The target was the translation repressor RelE from Gallibacterium anatis.

Target sequence: MAKFNLNAKNSFKRDAKKNLDLFFTAEWLEVINCLVNRISMPDKYCDHQLKGKLKVFRKCHVRPDLLLVYSVNEKLKQIELIRLASHSDLF

Starting nanobody, numbered sequentially along the chain: QVQLQESGGGLVQPGGSLRLSCAASGDTSNILRVGWYRQSPGKQRELVATILYDGITNHVYSVKGRFTISRENAKNAWYLQMNSLKPEDTGVYYCHALAIFTGHSWGQGTQVTVSS

Predicted starting complex, target first:
Amino acid sequence: MAKFNLNAKNSFKRDAKKNLDLFFTAEWLEVINCLVNRISMPDKYCDHQLKGKLKVFRKCHVRPDLLLVYSVNEKLKQIELIRLASHSDLF
Amino acid sequence: QVQLQESGGGLVQPGGSLRLSCAASGDTSNILRVGWYRQSPGKQRELVATILYDGITNHVYSVKGRFTISRENAKNAWYLQMNSLKPEDTGVYYCHALAIFTGHSWGQGTQVTVSS
Repeated sequence: MAKFNLNAKNSFKRDAKKNLDLFFTAEWLEVINCLVNRISMPDKYCDHQLKGKLKVFRKCHVRPDLLLVYSVNEKLKQIELIRLASHSDLF
Repeated sequence: QVQLQESGGGLVQPGGSLRLSCAASGDTSNILRVGWYRQSPGKQRELVATILYDGITNHVYSVKGRFTISRENAKNAWYLQMNSLKPEDTGVYYCHALAIFTGHSWGQGTQVTVSS
């Protein structure tokens, strides 16, 4: 059973410092488990693809007001964690 | 990093039009949002309009119907068409980009002066 590795971009690392409490929540662990095992997330996380030129990126709501932006490289079997920020900080 | 260069500012009479241009260079492939901001003497820089990566635009109420933000995908360029200009629109106009990996970038600004 193939598992994907996680990789945190520097942009995610900067965002993560502001959100350390998240990483000790069941919601975070559930999202990460889905990502590394290539399982669809439960609907409550509202996981979907960005549009247009940014189609390689996906976003989900790890909390109602906190978005994880990530990408999946199927060839390299990697999940790239890119941003962790509010909707207003990103959009 | 994204570098931004504004152009198209100038002197124009009330009721006139200008088109501002913003050219991006560097790592431009991952821009989430571009915006135009303006700053009048003695005031803080204020938002004028934004365009998202998916084409959705937003204009502040004071310019809605008069100004239009747009983009030229093939050239990494964005525009602010400014019609029906008023003296109140006078200021330095800045292009702003938010890129998904690298964050915020600002141009140097271009002066717009609307006077009778």

Every structure and effect reported here came from a computed prediction of the interface, not from measurement.

## Trial 1

Ser29Ile in the binder's CDR1 and Phe101Ala in its CDR3 were together expected to give a weaker binder. Ser29 had only grazed target Leu54, whereas Phe101 had rested against target Lys9, Phe57 and Ile82 and hydrogen-bonded through its backbone to target Arg14. The variant could not be placed reliably and was dropped. Losing the ring was the likelier cause, though neither swap was tested alone.

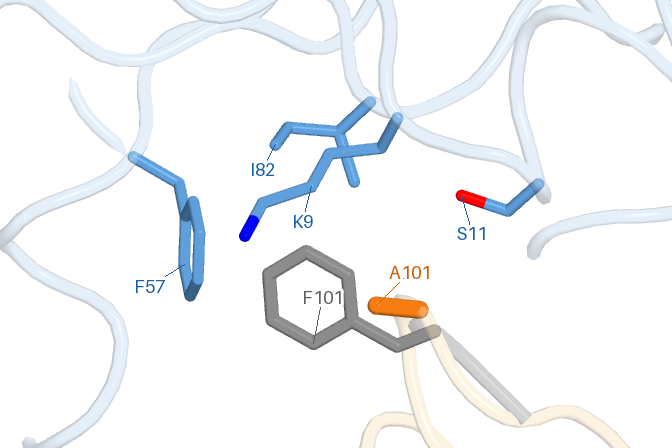
Phe101Ala, with the old side chain in gray, the new one in orange, and target Lys9, Ser11, Phe57 and Ile82 in blue. These views use one predicted model apiece and draw its polar contacts as dashes; only those that persist from model to model count as bonds in the text.

## Trial 2

With Arg33Lys in CDR1 and Ile100Leu in CDR3, the design was expected to be a stronger binder and became the parent, the base for further swaps. Lys33 stayed against target Phe91 but lacked arginine's hydrogen bond to that residue's backbone. Leu100 kept the contacts with target Phe57 and Ile82 and added a backbone hydrogen bond to target Arg83. Leucine's different branching may have suited this nonpolar patch, but either swap could have helped.

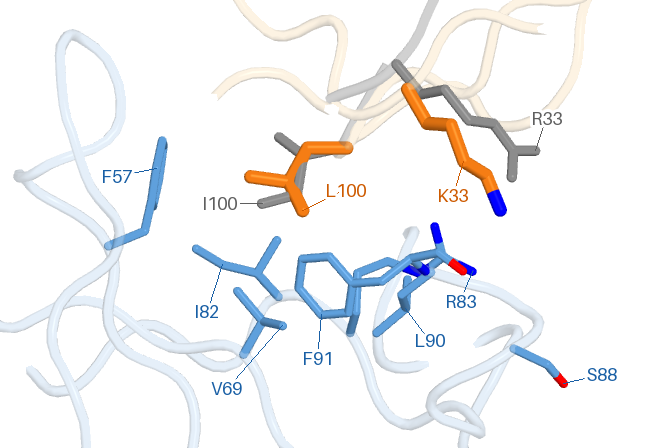
Ile100Leu and Arg33Lys, with target Phe57, Ile82, Arg83 and Phe91.

## Trial 3

Ser29Gln in CDR1 left predicted binding about the same, and the parent was kept. Serine had brushed target Lys53 and Leu54, and glutamine brushed only Leu54, consistent with a position at the edge of the interface.

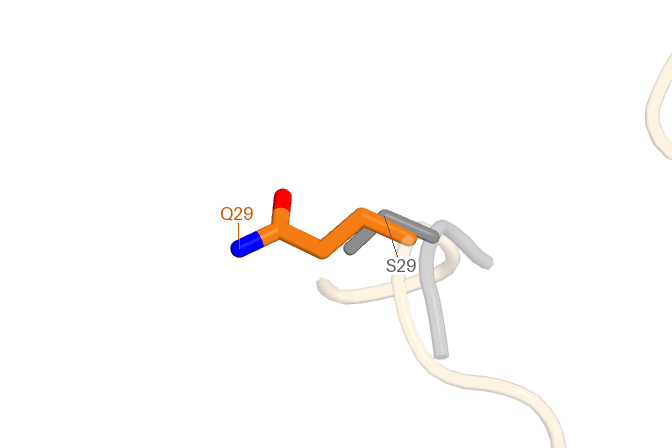
Ser29Gln, with no target residue near enough to draw.

## Trial 4

Ser29Asp in CDR1, with Leu98Val and Thr102Ser in CDR3, was expected to make a stronger binder, and all three were carried forward. Asp29 remained at the fringe, by target Lys53 and Leu54, and the smaller Val98 preserved contact with target Leu90. Ser102 lightly touched target Arg14, where threonine had had no steady partner. The backbone of binder Ala99 also gained a hydrogen bond to target Arg83. Smaller side chains may have let CDR3 settle more closely, though no single swap could be credited.

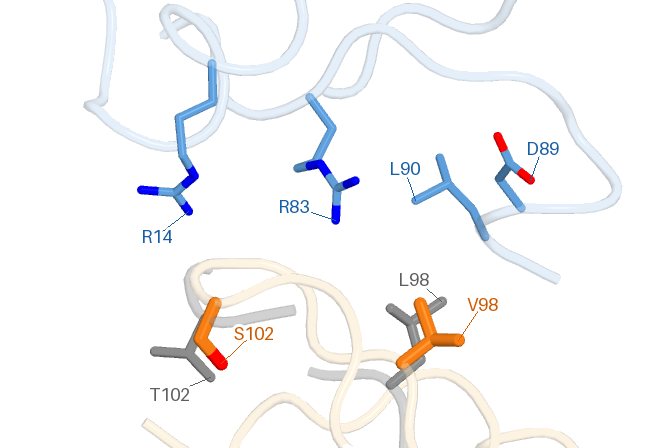
Leu98Val and Thr102Ser, with target Arg14, Arg83, Asp89 and Leu90.

## Trial 5

The CDR2 swap Tyr53Gly was expected to produce a far weaker binder and was discarded. Tyrosine had lain against target Lys51, Leu54 and Phe91 and hydrogen-bonded to the Lys51 backbone. With glycine, no dependable binding mode emerged, probably because that broad side-chain contact was gone.

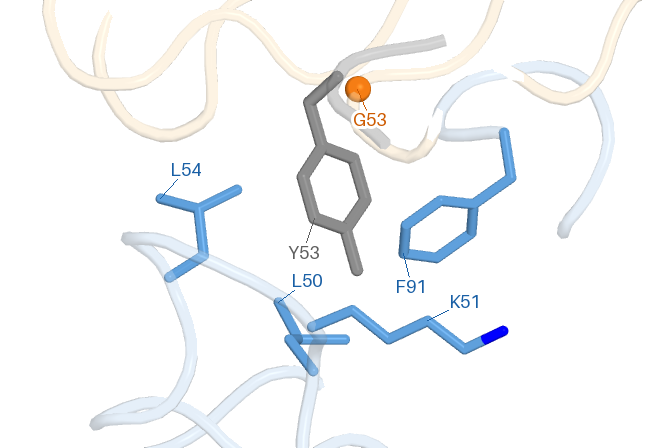
Tyr53Gly, with target Leu50, Lys51, Leu54 and Phe91.

## Trial 6

After Leu100Asp in CDR3, a much weaker binder was expected, so leucine stayed. It had nestled against target Phe57, Val69 and Ile82, whereas the variant's placement was uncertain. Burying a carboxylate on this patch would presumably strip it of water without offering a polar partner.

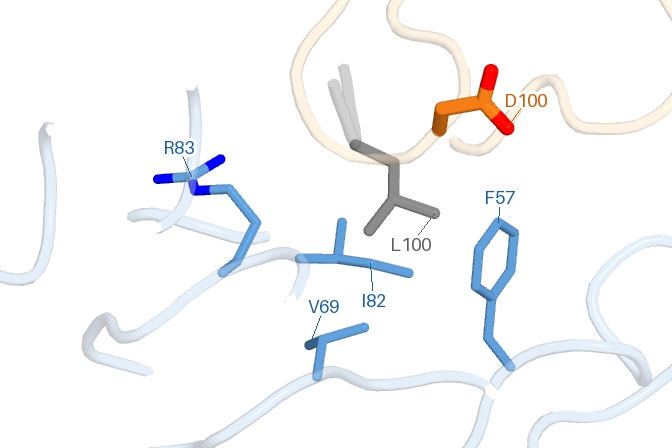
Leu100Asp, with target Phe57, Val69, Ile82 and Arg83.

## Trial 7

Leu100Arg, at the same position, was also expected to be a far weaker binder than the parent and was rejected. No reliable arrangement replaced leucine's packing against target Phe57, Val69 and Ile82. The poor showing of both charges suggested that the patch needed a nonpolar side chain.

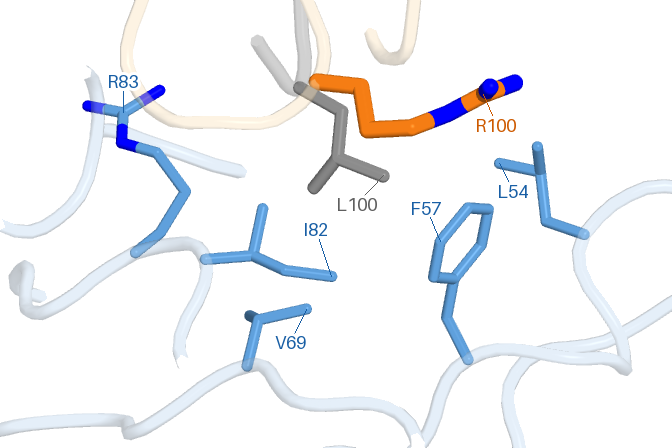
Leu100Arg laid onto the parent's pose, with target Leu54, Phe57, Val69 and Ile82.

## Trial 8

Combining Asp54Leu in CDR2 with Ser102Thr and Gly103Ala in CDR3 was expected to yield a much weaker binder, and none was kept. Asp54 had formed a salt bridge with target Lys51, while Ser102 and Gly103 had only skimmed target Arg14 and Arg83, respectively. The new complex was too uncertain to read. Leucine cannot form a salt bridge, a plausible cause, but the CDR3 swaps may have contributed.

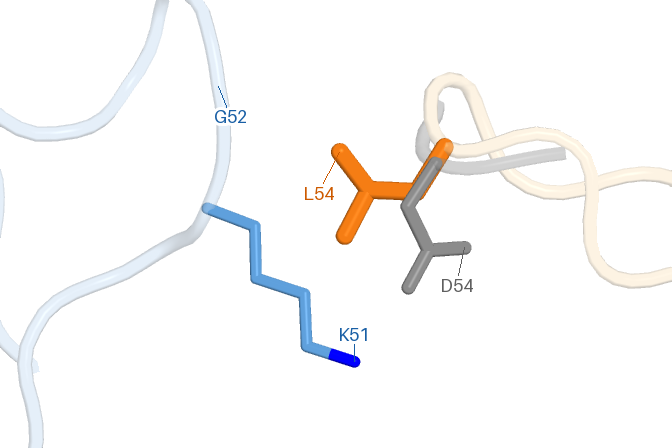
Asp54Leu laid onto the parent's pose, with target Lys51 and Gly52.

## Trial 9

Asp54Gln alone was expected to give a far weaker binder and was set aside. Aspartate had both leaned on target Lys51 and paired with its charge, while glutamine made no lasting target contact. A polar but neutral side chain apparently could not replace the carboxylate.

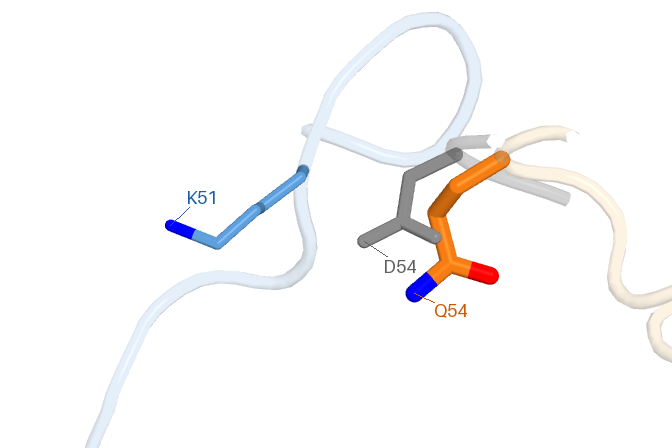
Asp54Gln, with target Lys51.

## Trial 10

The CDR1 variant Asn30His was expected to be a stronger binder and became the parent. Asparagine had scarcely reached target Leu54 and Phe57, whereas histidine packed against Phe57. Its flat ring probably offered that aromatic side chain more surface than the small amide had.

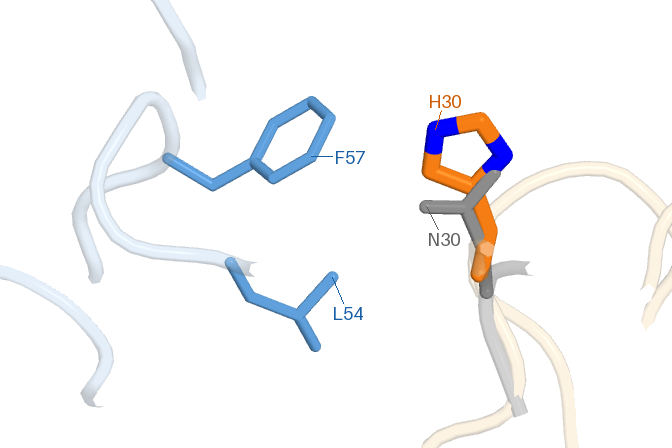
Asn30His, with target Leu54 and Phe57.

## Trial 11

Ala99Ser in CDR3 was expected to bind about as well as the parent and was not adopted. Both residues hydrogen-bonded to target Arg83 through the backbone, which may explain why the side chain mattered little. Binder Leu100 gained a backbone hydrogen bond to target Ser11, without evident benefit.

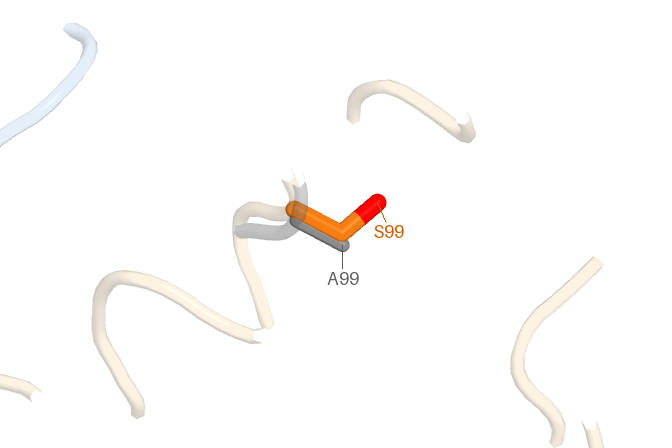
Ala99Ser, with no target residue close enough to show.

## Trial 12

With Tyr53Arg in CDR2, the nanobody was expected to be a far weaker binder, and tyrosine was retained. The ring had engaged target Lys51, Leu54 and Phe91, but the variant had no trustworthy placement. Taken with the glycine result, this suggested that bulk alone could not replace the ring. A positive charge beside target Lys51 may also have been unfavorable.

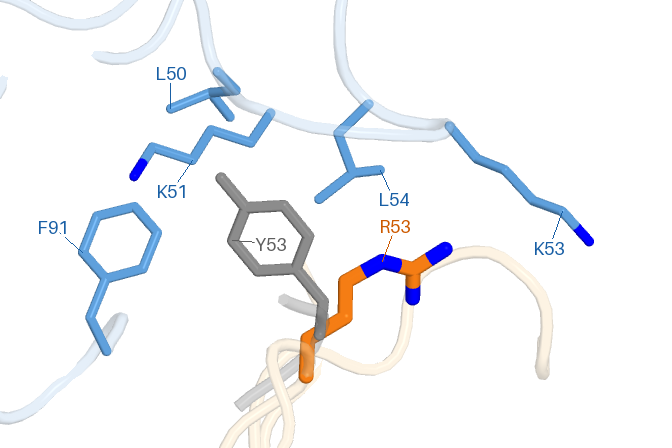
Tyr53Arg, with target Lys51, Lys53, Leu54 and Phe91.

## Trial 13

Asp54Gly in CDR2 was expected to make a weaker binder, leaving the parent in place. The packing and salt bridge with target Lys51 disappeared, and binder Leu100 lost contact with target Val69. The setback was smaller than glutamine's, though against a different parent, and again pointed to the missing negative charge.

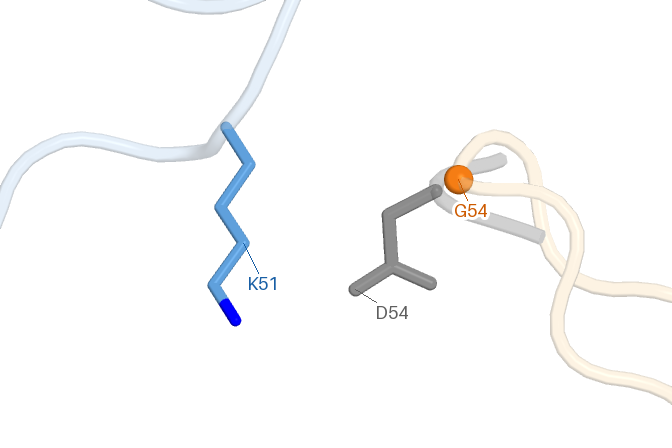
Asp54Gly, with target Lys51.

## Trial 14

Leu52Val in CDR2, with Leu100Ala and Phe101His in CDR3, was expected to give a weaker binder and was dropped. Val52 still met target Phe91. Ala100 kept target Phe57 but lost Val69 and Ile82, while His101 kept target Phe57 and Ile82 but lost Lys9 and the backbone hydrogen bond to Arg14. Binder Asp54 also lost its salt bridge.

In return, the backbones of Ala100 and Ser102 hydrogen-bonded to target Ser11 and Arg83, respectively, and binder His30 reached target Leu54. Thinner nonpolar packing and the broken charge pair may have outweighed these gains, though each swap's share was unresolved.

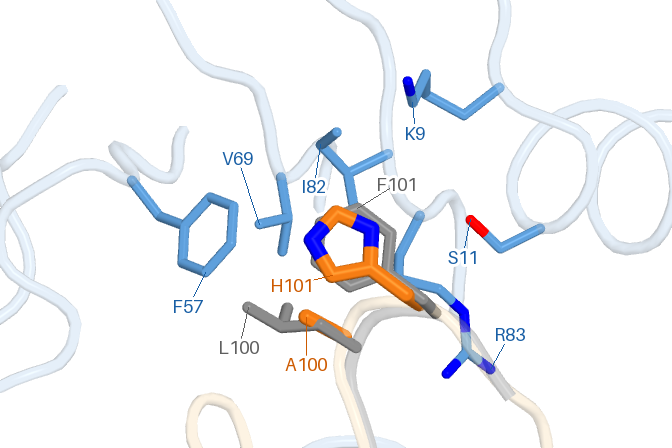
Phe101His and Leu100Ala, with target Lys9, Ser11, Phe57, Val69 and Ile82.

## Trial 15

His104Asp in CDR3 was expected to produce a stronger binder and was carried forward. Histidine had grazed target Asp89, and aspartate had no consistent target contact. Binder Leu100 gained a backbone hydrogen bond to target Ser11 but lost contact with Val69. Binder Phe101 lost its hydrogen bond to target Arg14, and binder Lys33 lost one that it had made, in this parent, to the backbone of target Phe91. These contacts did not explain the improvement.

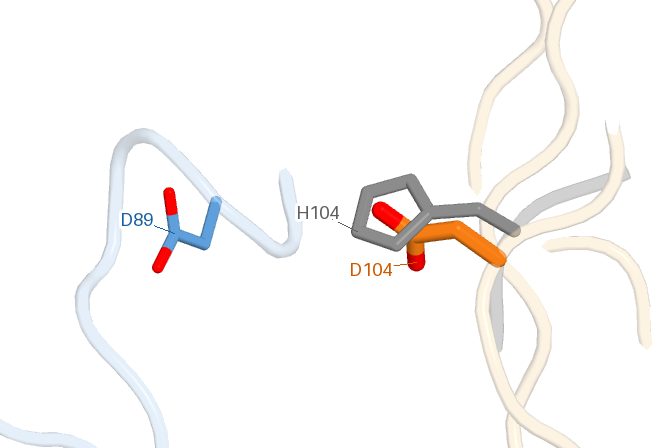
His104Asp, with target Asp89.

## Trial 16

From the CDR1 pair His30Phe and Leu32Ile, a weaker binder was expected, and the parent stood. Phe30 kept target Phe57 and added Leu54, but Ile32 held only target Leu90, where leucine had also covered Phe91. Binder Asp54 lost both its packing and its salt bridge with target Lys51. These losses probably outweighed the added contact, although neither swap could be singled out.

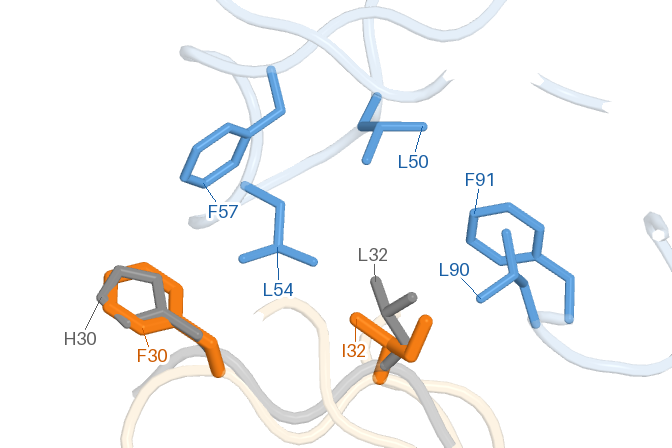
Leu32Ile and His30Phe, with target Leu54, Phe57, Leu90 and Phe91.

## Trial 17

Asp29Asn and Lys33Leu in CDR1, with Asp54Asn in CDR2, were expected to make a far weaker binder and were discarded. Asp29 had been peripheral, but Lys33 had rested on target Phe91 and hydrogen-bonded to the backbone of target Ser88, and Asp54 had paired with target Lys51. The variant could not be positioned with confidence. Removing the charge at 54 fitted the earlier losses there, and leucine's lack of a side-chain hydrogen-bond donor may have added to the cost.

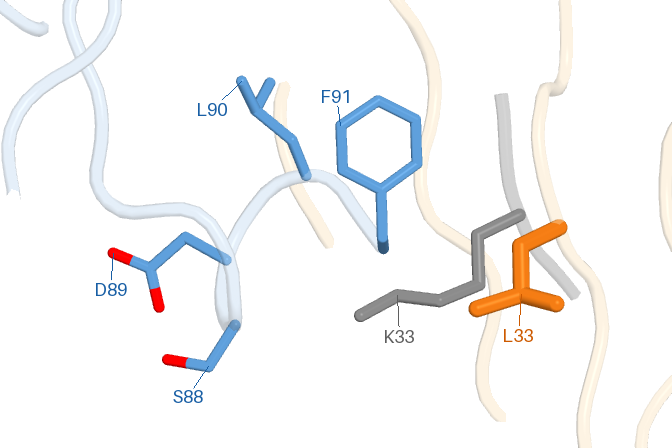
Lys33Leu, with target Ser88, Asp89, Leu90 and Phe91.

## Trial 18

A variant carrying Asp29Lys and His30Tyr in CDR1 and Phe101Tyr in CDR3 was expected to be a weaker binder and was not kept. Lys29 lost aspartate's faint contact with target Leu54, while Tyr30 reached that residue as well as target Phe57. Tyr101 preserved phenylalanine's packing and regained the backbone hydrogen bond to target Arg14. Binder Leu100 recovered target Val69, but binder Asp54 no longer packed against target Lys51. With contacts mostly kept or gained, the decline had no clear structural explanation.

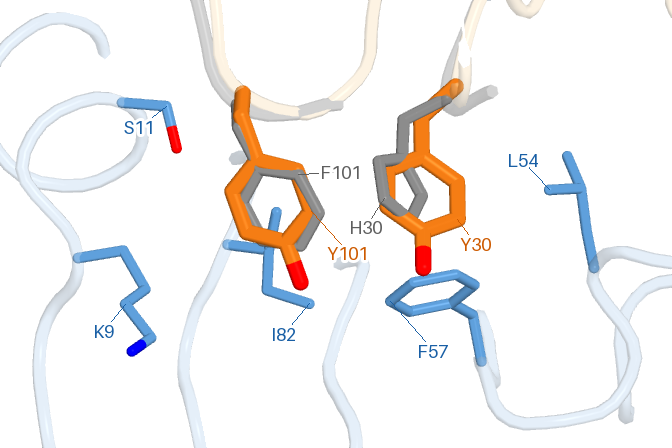
Phe101Tyr and His30Tyr, with target Lys9, Leu54, Phe57 and Ile82.

## Final design

The best design came from trial 15 and carried Ser29Asp, Asn30His, Arg33Lys, Leu98Val, Ile100Leu, Thr102Ser and His104Asp. It was expected to be a far stronger binder than the starting nanobody, and its interface was predicted with confidence.

Final sequence: QVQLQESGGGLVQPGGSLRLSCAASGDTDHILKVGWYRQSPGKQRELVATILYDGITNHVYSVKGRFTISRENAKNAWYLQMNSLKPEDTGVYYCHAVALFSGDSWGQGTQVTVSS

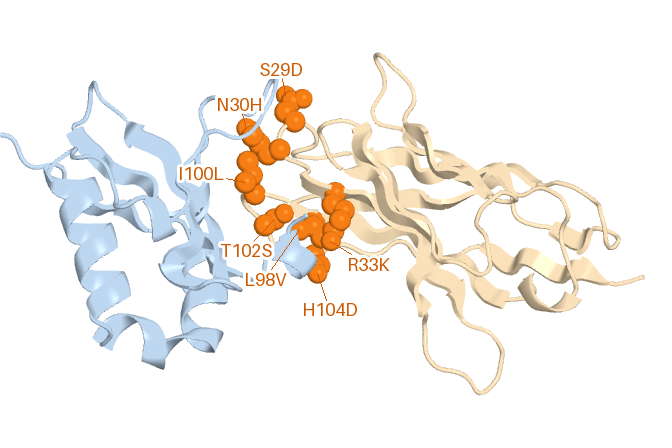
The whole final complex, with the target in pale blue, the binder in pale orange and side chains that differ from the start as orange spheres.

## What the predictions favored

The predictions favored covering target Phe57 and Ile82 with nonpolar side chains, a leucine at binder position 100 and a phenylalanine at 101, with a histidine at 30 also meeting Phe57. In CDR2 they favored a tyrosine at 53, spanning target Lys51, Leu54 and Phe91, beside an aspartate at 54 to pair with Lys51. Binder Leu32, Lys33, Leu52 and Val98 covered the target's terminal Leu90 and Phe91, although those binder positions were never varied alone. The CDR3 backbone added hydrogen bonds to target Arg83 and Ser11, and aspartate was preferred to histidine at binder position 104 for no visible reason.

The clearest things to avoid in the binder were a charge of either sign at 100, loss of the ring at 53 and loss of the negative charge at 54. Replacing Phe101 or enlarging the ring at 30 was also disfavored, but was tested only alongside other swaps. Positions 29 and 99 tolerated modest polar changes, and extra contacts did not by themselves ensure stronger predicted binding.